# Editing a helical minibinder against an acyl carrier protein

The site on this acyl carrier protein from Pseudomonadota posed a mixed chemical problem. Leucines, alanines and prolines offered nonpolar surface, but they lay among aspartates, which are costly to bury without a polar partner. An 88-residue minibinder had to accommodate both.

Target sequence: MTTTPFFAPDGPSGPLTASLLDLPAALRRMVLVDDILARLADALAADPGDIGADARFTDLGIDSKRALEIKEDLEEALGRPLPATLLFDHPTPDRLAGHILDGLPDRAPASTRPVADAAGDEADDPSAALDAALARYGL

Starting binder: SSEELRKELKSLAKELRKIIEKYKNIKDKELEEFKKAIAEYANKVLNFREKNEGKGEKFLRELLKIAAILHKNLMRKIRRARRKAASQ

Predicted starting complex, target first:
């Protein structure tokens, strides 16, 4: 079966697609799950750390209106159309992440906005984060 | 056993710390080596997660988050150095 010529594999993409393709493939799912959890937390006025990657959107209280809003926000961030039933068809953050990754283009898009080199990006210090994680889990 | 799980989680954390320290002052010529090391590390954590059926899941997720932060920070450092070199 041939692919349709109407898809533009080098077409414009959003910043989330560019970010994911920049990562090694092994890290993409976790980063995308975290992005989805942050969107859910904003929608629910909750802490993203309180939402599990296997929690069903309906169990979290995401109604049809919010599900559509999240779908539209993801469309913009990814730069590609998504079905209106997205969160129904893929009802947890982990399943949704898997679906989105399966739809990523095979190569980096031709153009993306550069990541800003803002002061304060050093606030994300991986060594300090590792120390904190070890302490949190008694390791 | 619970003690074995803790030892394995500590080992995964120690490996990540070695990667953090090794590439702290990354140079452009080390970029491909770093990408391979971090991808191999992430795959190791994912395989461990699968084999242990969710035991230690929150900590393993933290390790992957930290690996992604490291990748982001080092890619930014390399891109900044490339832009500076191109402007000279």

The binder's first helix lay along the target's C-terminal stretch, its second faced target A26 and L27, and its third reached both regions. The structures and all effects on binding came from prediction, so they are presumably sensible estimates but were never measured. Each mutant was made from the best design so far, the incumbent, and compared with it. Edited positions always belong to the binder.

## L9→V and E21→L

With L9→V and E21→L in helix 1, predicted binding was essentially unchanged. L9 had rested against target L139, which the shorter valine only grazed. E21 had hardly reached target S127, and leucine found no steady partner. The lost contact seemed to matter little in this pairing, and the starting design remained the incumbent.

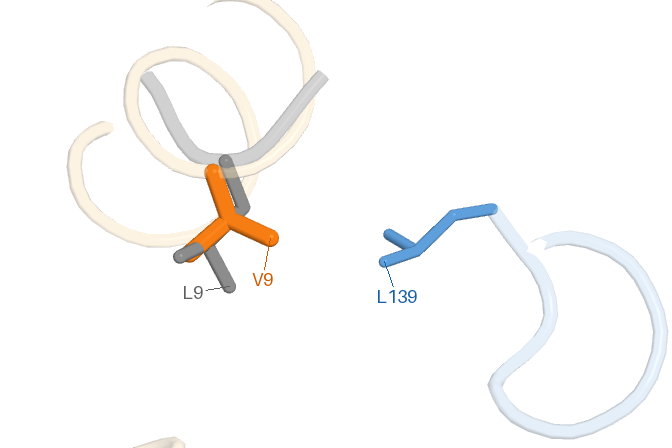
L9→V beside target L139, with the old side chain in gray, the new one in orange and target residues in blue. Each close-up shows one of several predicted models, with close polar atoms joined by dashes; the discussion ignores those that don't recur across predictions.

## K58→G and K65→R

K58→G and K65→R, both in helix 3, made predicted binding stronger. Glycine gave up most of the lysine's contact with target Y137. K65 had only brushed target M30 and D34, whereas arginine lay against M30 and formed a salt bridge with D34. Its longer reach and broad guanidinium group plausibly suited that pair, though the glycine may also have contributed. Both edits were carried forward.

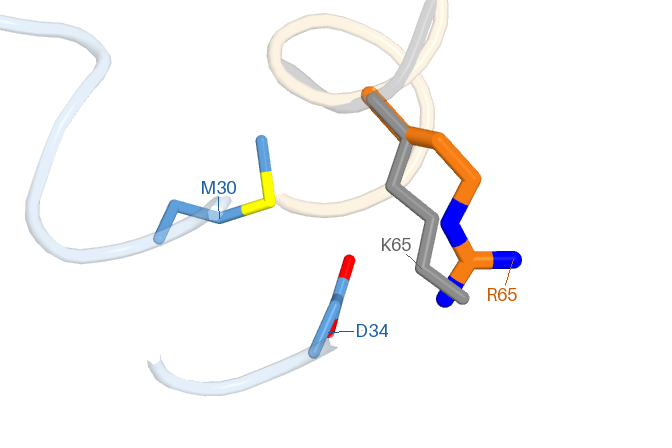
K65→R with target M30 and D34.

## R17→Y and R65→N

Predicted binding was weaker with R17→Y and R65→N. In helix 1, R17 had hydrogen-bonded to target S127, covered L130 and paired with D131. Tyrosine touched the same residues and L134, but offered D131 hydrogen bonds in place of a charge. Asparagine at 65 lost target M30 and D34, and the pose shifted. Removing positive charge from an acidic site was a likely cost, and the incumbent stayed.

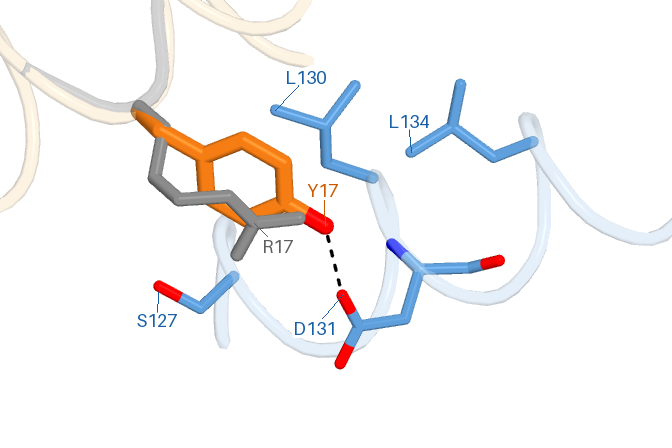
R17→Y with target S127, L130, D131 and L134, the old binder overlaid on the new pose.

## L9→W and R79→Y

The mutant carrying L9→W and R79→Y also had weaker predicted binding. Tryptophan still met target L139, as leucine had. Near the end of helix 3, tyrosine abandoned the arginine's salt bridge to target D22 and lay against P114 instead, while binder E62 lost its pairing with target R136. Those ionic losses could explain the decline, and neither edit was kept.

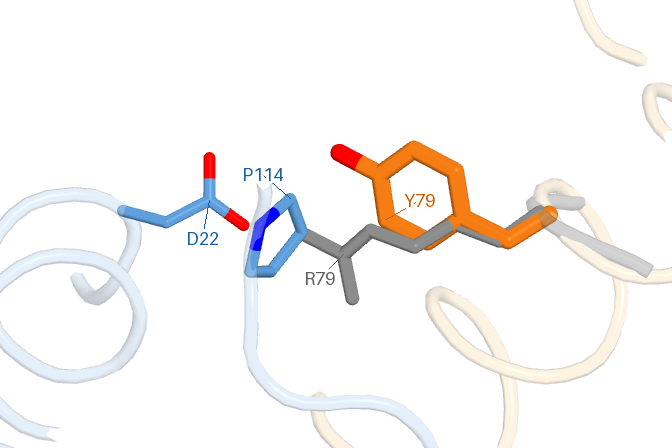
R79→Y with target D22 and P114, the old binder overlaid on the new pose.

## L70→I and H71→N

L70→I and H71→N, neighbors in helix 3, strengthened predicted binding. Isoleucine kept the leucine's contact with target P126. Asparagine preserved the histidine's hydrogen bond to the target D22 backbone and its packing against L23 and P24, with less bulk against D22 itself. Elsewhere, binder I20 reached target L130, binder Y23 reached P126, and binder K35 bonded to the D22 backbone. The pair may have let the helices seat better, and this mutant became the incumbent.

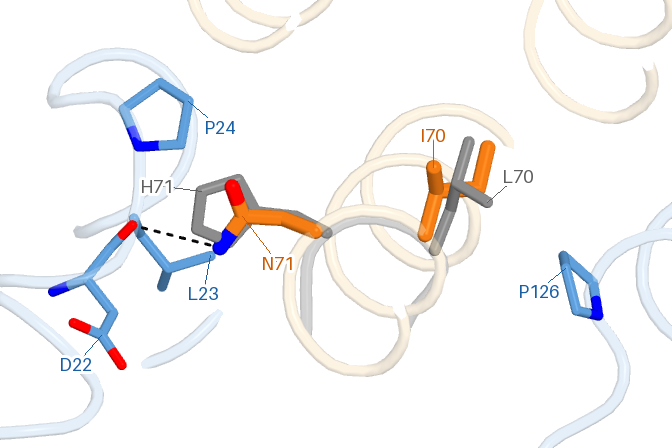
H71→N and L70→I with target D22, L23, P24 and P126.

## I38→A and F59→S

Combining I38→A and F59→S left predicted binding much weaker. In helix 3, F59 had nestled among target A133, L134, Y137 and L139, and serine retained only Y137. In helix 2, alanine largely gave up the isoleucine's contact with target P24. Both edits stripped nonpolar surface from the interface, a likely reason for the drop, and both were discarded.

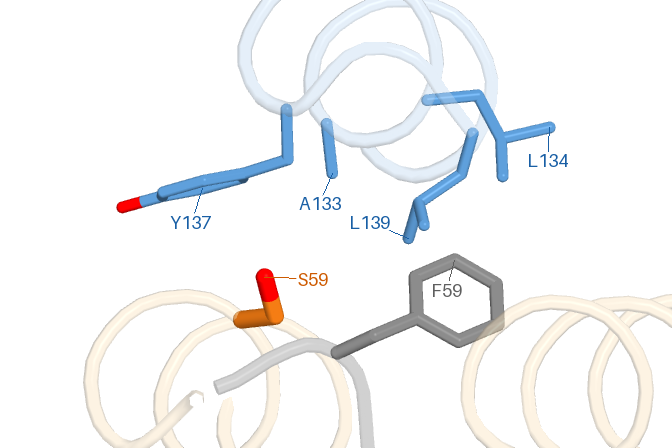
F59→S with target A133, L134, Y137 and L139.

## A39→G and I66→T

Predicted binding grew stronger with A39→G and I66→T. In helix 2, glycine only skimmed target P24, where alanine had packed. In helix 3, threonine kept target P126 but let go of the isoleucine's other partners, A129 and L130. These losses did not explain the gain, although smaller side chains may have allowed an adjustment: binder A42 picked up target A26, and binder K72 paired with target D121. Both edits entered the incumbent.

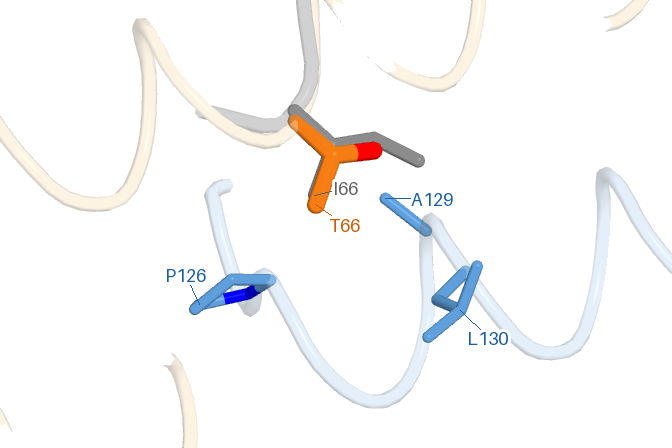
I66→T with target P126, A129 and L130.

## N43→D and L46→N

N43→D and L46→N in helix 2 made no appreciable difference to predicted binding. Position 43 stayed at the fringe of target A26. At 46, the leucine's nonpolar contact with A26 gave way to a hydrogen bond to its backbone, apparently an even trade. The incumbent was retained.

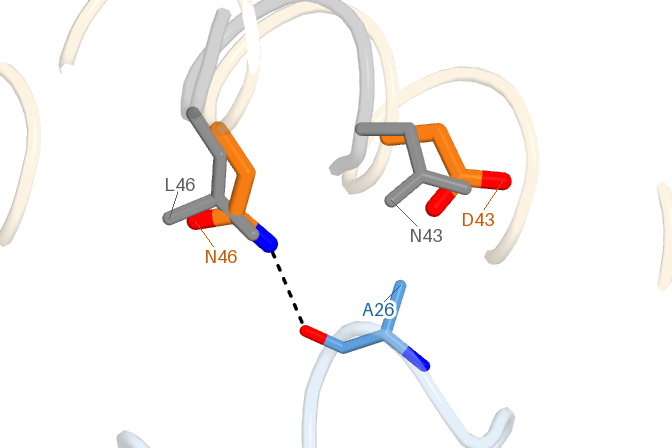
L46→N and N43→D beside target A26.

## R17→H and I69→S

R17→H with I69→S gave weaker predicted binding. Histidine, shorter and mostly neutral, touched target S127 and L130 but lost the arginine's hydrogen bond to S127 and salt bridge to D131. In helix 3, serine no longer reached target D124 and P126, where isoleucine had packed. Either loss could have been responsible, and the mutant was dropped.

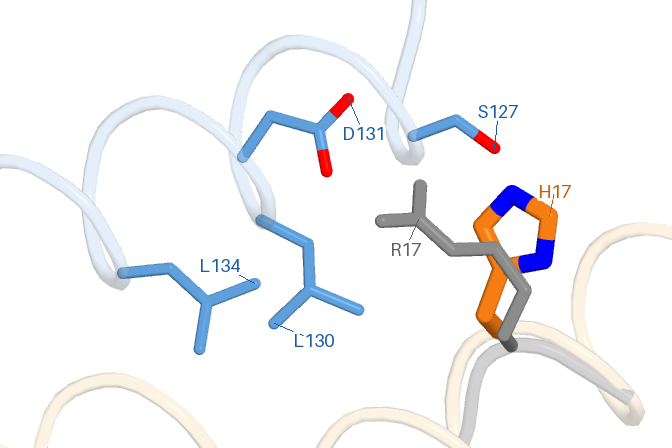
R17→H with target S127, L130, D131 and L134.

## A42→L and E62→I

Much weaker predicted binding followed A42→L and E62→I. Alanine in helix 2 had fitted against target A26 and L27, while leucine kept only L27, perhaps because it crowded a close approach. In helix 3, isoleucine retained the glutamate's contact with target A133 but could not pair with R136. Neither edit was taken forward.

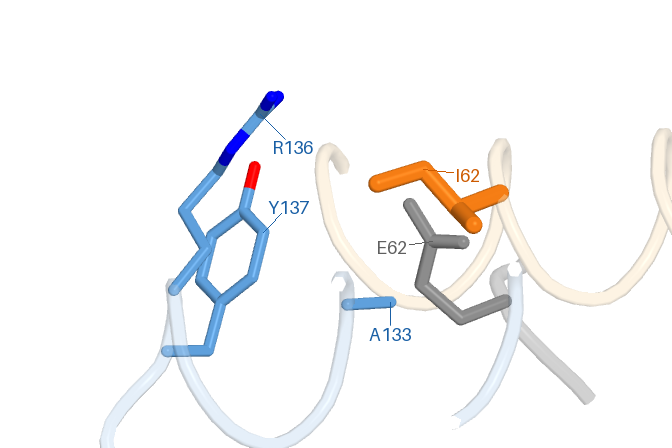
E62→I with target A133, R136 and Y137.

## L16→F and R65→K

With L16→F and R65→K, predicted binding weakened. Phenylalanine in helix 1 reached target L130, which leucine had only grazed. Lysine still touched target M30 but lost the salt bridge to D34, and helix 3 also lost bonds to target D121 and D124. The result again suggested that position 65 needed the reach of arginine as well as its charge. The incumbent stood.

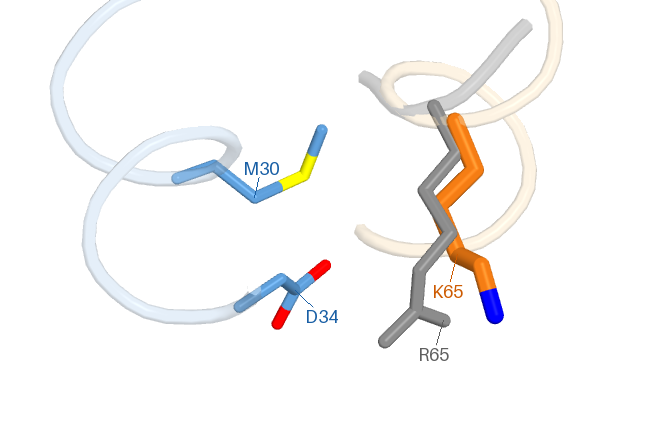
R65→K with target M30 and D34.

## R17→K and F59→Y

The pairing of R17→K and F59→Y weakened predicted binding. Lysine kept target L130 and the salt bridge to D131 but not the hydrogen bond to S127. Tyrosine kept target L134, Y137 and L139 but lost A133, and its hydroxyl may have sat poorly in that nonpolar patch. Conservative as they were, the edits were not adopted.

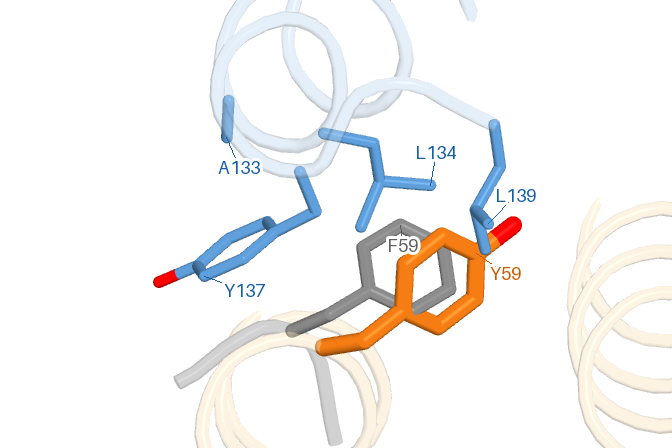
F59→Y with target A133, L134, Y137 and L139.

## R61→F and M75→V

Predicted binding was far weaker for R61→F and M75→V in helix 3. Phenylalanine traded the arginine's salt bridge with target D34 for contact with M30, while valine, like methionine, touched target D22. The lost charge pair was a plausible cause, though valine is also a poorer helix former. The incumbent remained.

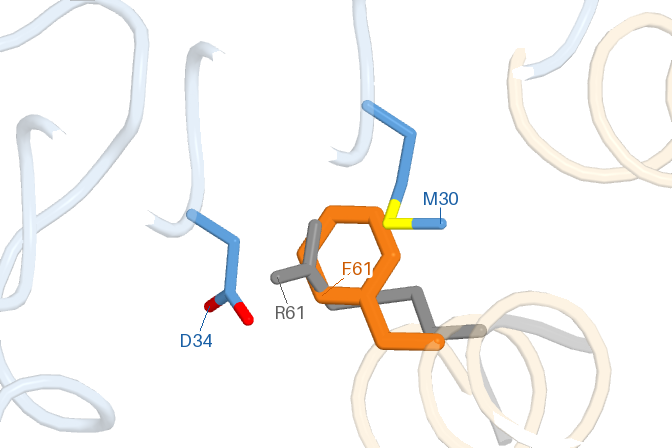
R61→F with target M30 and D34.

## R17→Q and A68→S

R17→Q and A68→S sharply weakened predicted binding. Glutamine kept only target L130, losing the arginine's bonds to S127 and D131. In helix 3, serine stayed as marginally in touch with target L23, L27 and V31 as alanine had been, but put a hydroxyl near nonpolar side chains. Both changes may have carried a cost, and both were set aside.

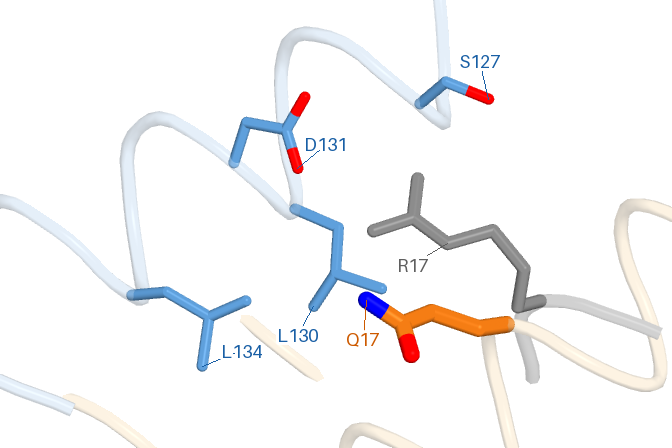
R17→Q with target S127, L130, D131 and L134.

## K72→Y and R76→M

For K72→Y and R76→M in helix 3, predicted binding came out much weaker. K72 had paired with target D121 and D124, and R76 with D121. Tyrosine instead bonded to the target A116 backbone and lay against A116, D117 and A123, while methionine scarcely reached D117. Neutral contacts seemed a poor substitute for charge along this acidic stretch, and the mutant was rejected.

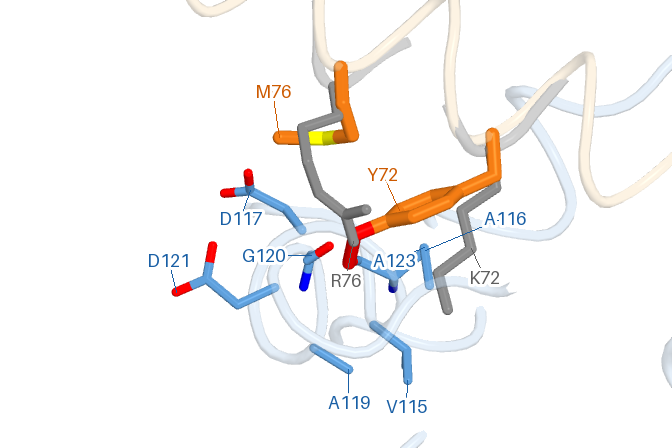
K72→Y and R76→M with the target segment from V115 to A123, including D117 and D121.

## F59→W and A67→D

F59→W and A67→D made predicted binding far weaker, and the binder could not be placed reliably. F59 had occupied the patch around target L134, and A67 in the same helix had touched target L27. An oversized ring or a carboxylate against leucine could each have been disruptive, but no trustworthy contacts were available to tell. Neither was retained.

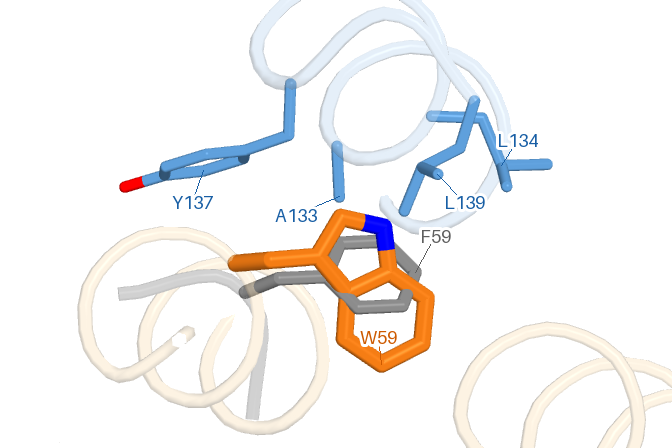
F59→W with target A133, L134, Y137 and L139, the mutant overlaid on the incumbent's pose.

## L9→A and G58→R

The mutant with L9→A and G58→R showed much weaker predicted binding. Alanine nearly lost target L139, though the earlier valine had done so without evident cost. Arginine restored the contact with target Y137 that lysine had once made, while binder I20 and Y23 lost contacts around target P126 and L130. A long side chain at 58 may have disturbed the seating, but the alanine could not be excluded. The incumbent was unchanged.

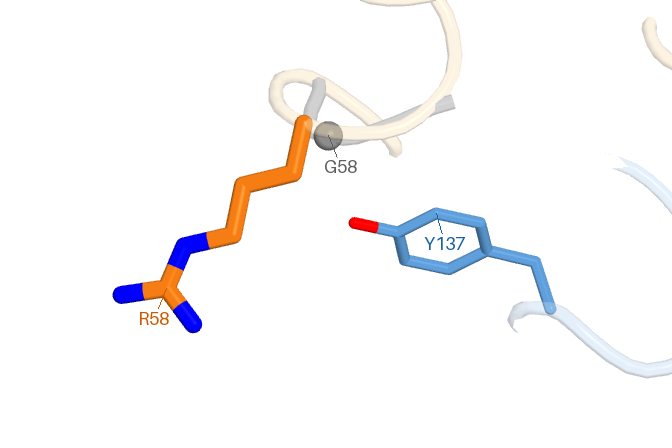
G58→R beside target Y137.

## K35→L and L46→D

With K35→L and L46→D in helix 2, predicted binding was far weaker and the pose uncertain. Leucine could not supply the lysine's side-chain hydrogen bond to the target D22 backbone. Position 46, beside target A26, had tolerated neutral asparagine, so any harm from aspartate probably lay in its charge. These edits were also discarded.

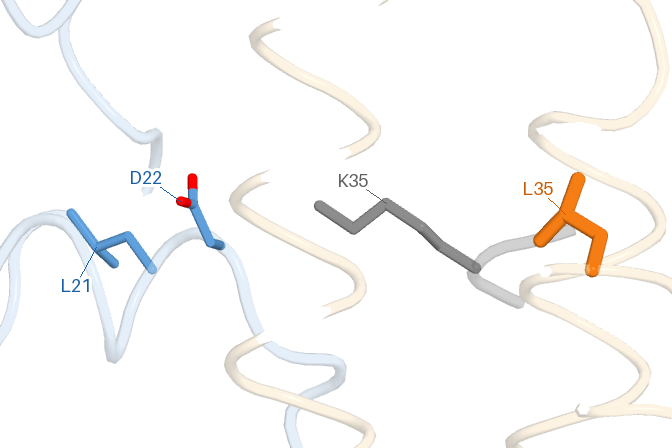
K35→L with target L21 and D22, the mutant overlaid on the incumbent's pose.

## What the predictions favored

The best design carried A39→G, K58→G, K65→R, I66→T, L70→I and H71→N. Its predicted binding was much stronger than that of the starting design, and its interface was confidently modelled.

Final binder: SSEELRKELKSLAKELRKIIEKYKNIKDKELEEFKKAIGEYANKVLNFREKNEGKGEGFLRELLRTAAIINKNLMRKIRRARRKAASQ

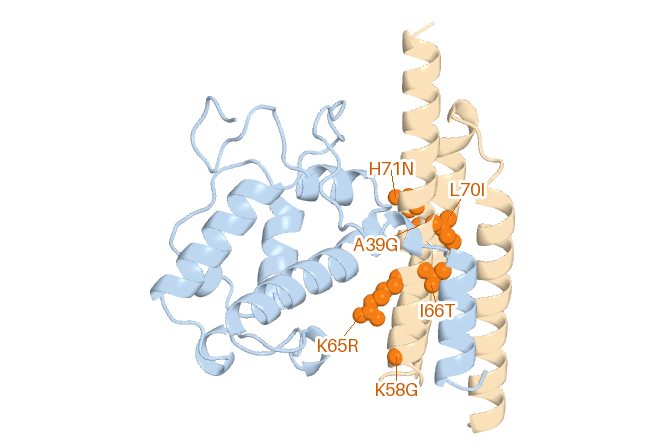
The final complex, with the target in pale blue, the binder in pale orange and side chains that differ from the start as orange spheres.

Because edits came in pairs, preferences at single positions remained inferences. The predictions favored positive side chains facing the target's aspartates: binder R17 at D131, R61 and R65 at D34, K72 and R76 around D121 and D124, and R79 at D22. At 17 and 65, mutants with lysine fell short of those with arginine. Binder E62 complemented target R136, while binder K35 and N71 offered hydrogen bonds to the target D22 backbone.

Among nonpolar contacts, the predictions favored phenylalanine at binder 59 against target A133, L134, Y137 and L139, isoleucines at binder 20, 69 and 70 around target P126, and binder I38 on target P24. Small residues suited binder 39, 42, 58, 66 and 67. The changes to avoid were replacing charge pairs with neutral contacts, adding bulk where the helices approached closely, and putting acidic side chains beside target A26 and L27 at binder 46 or 67.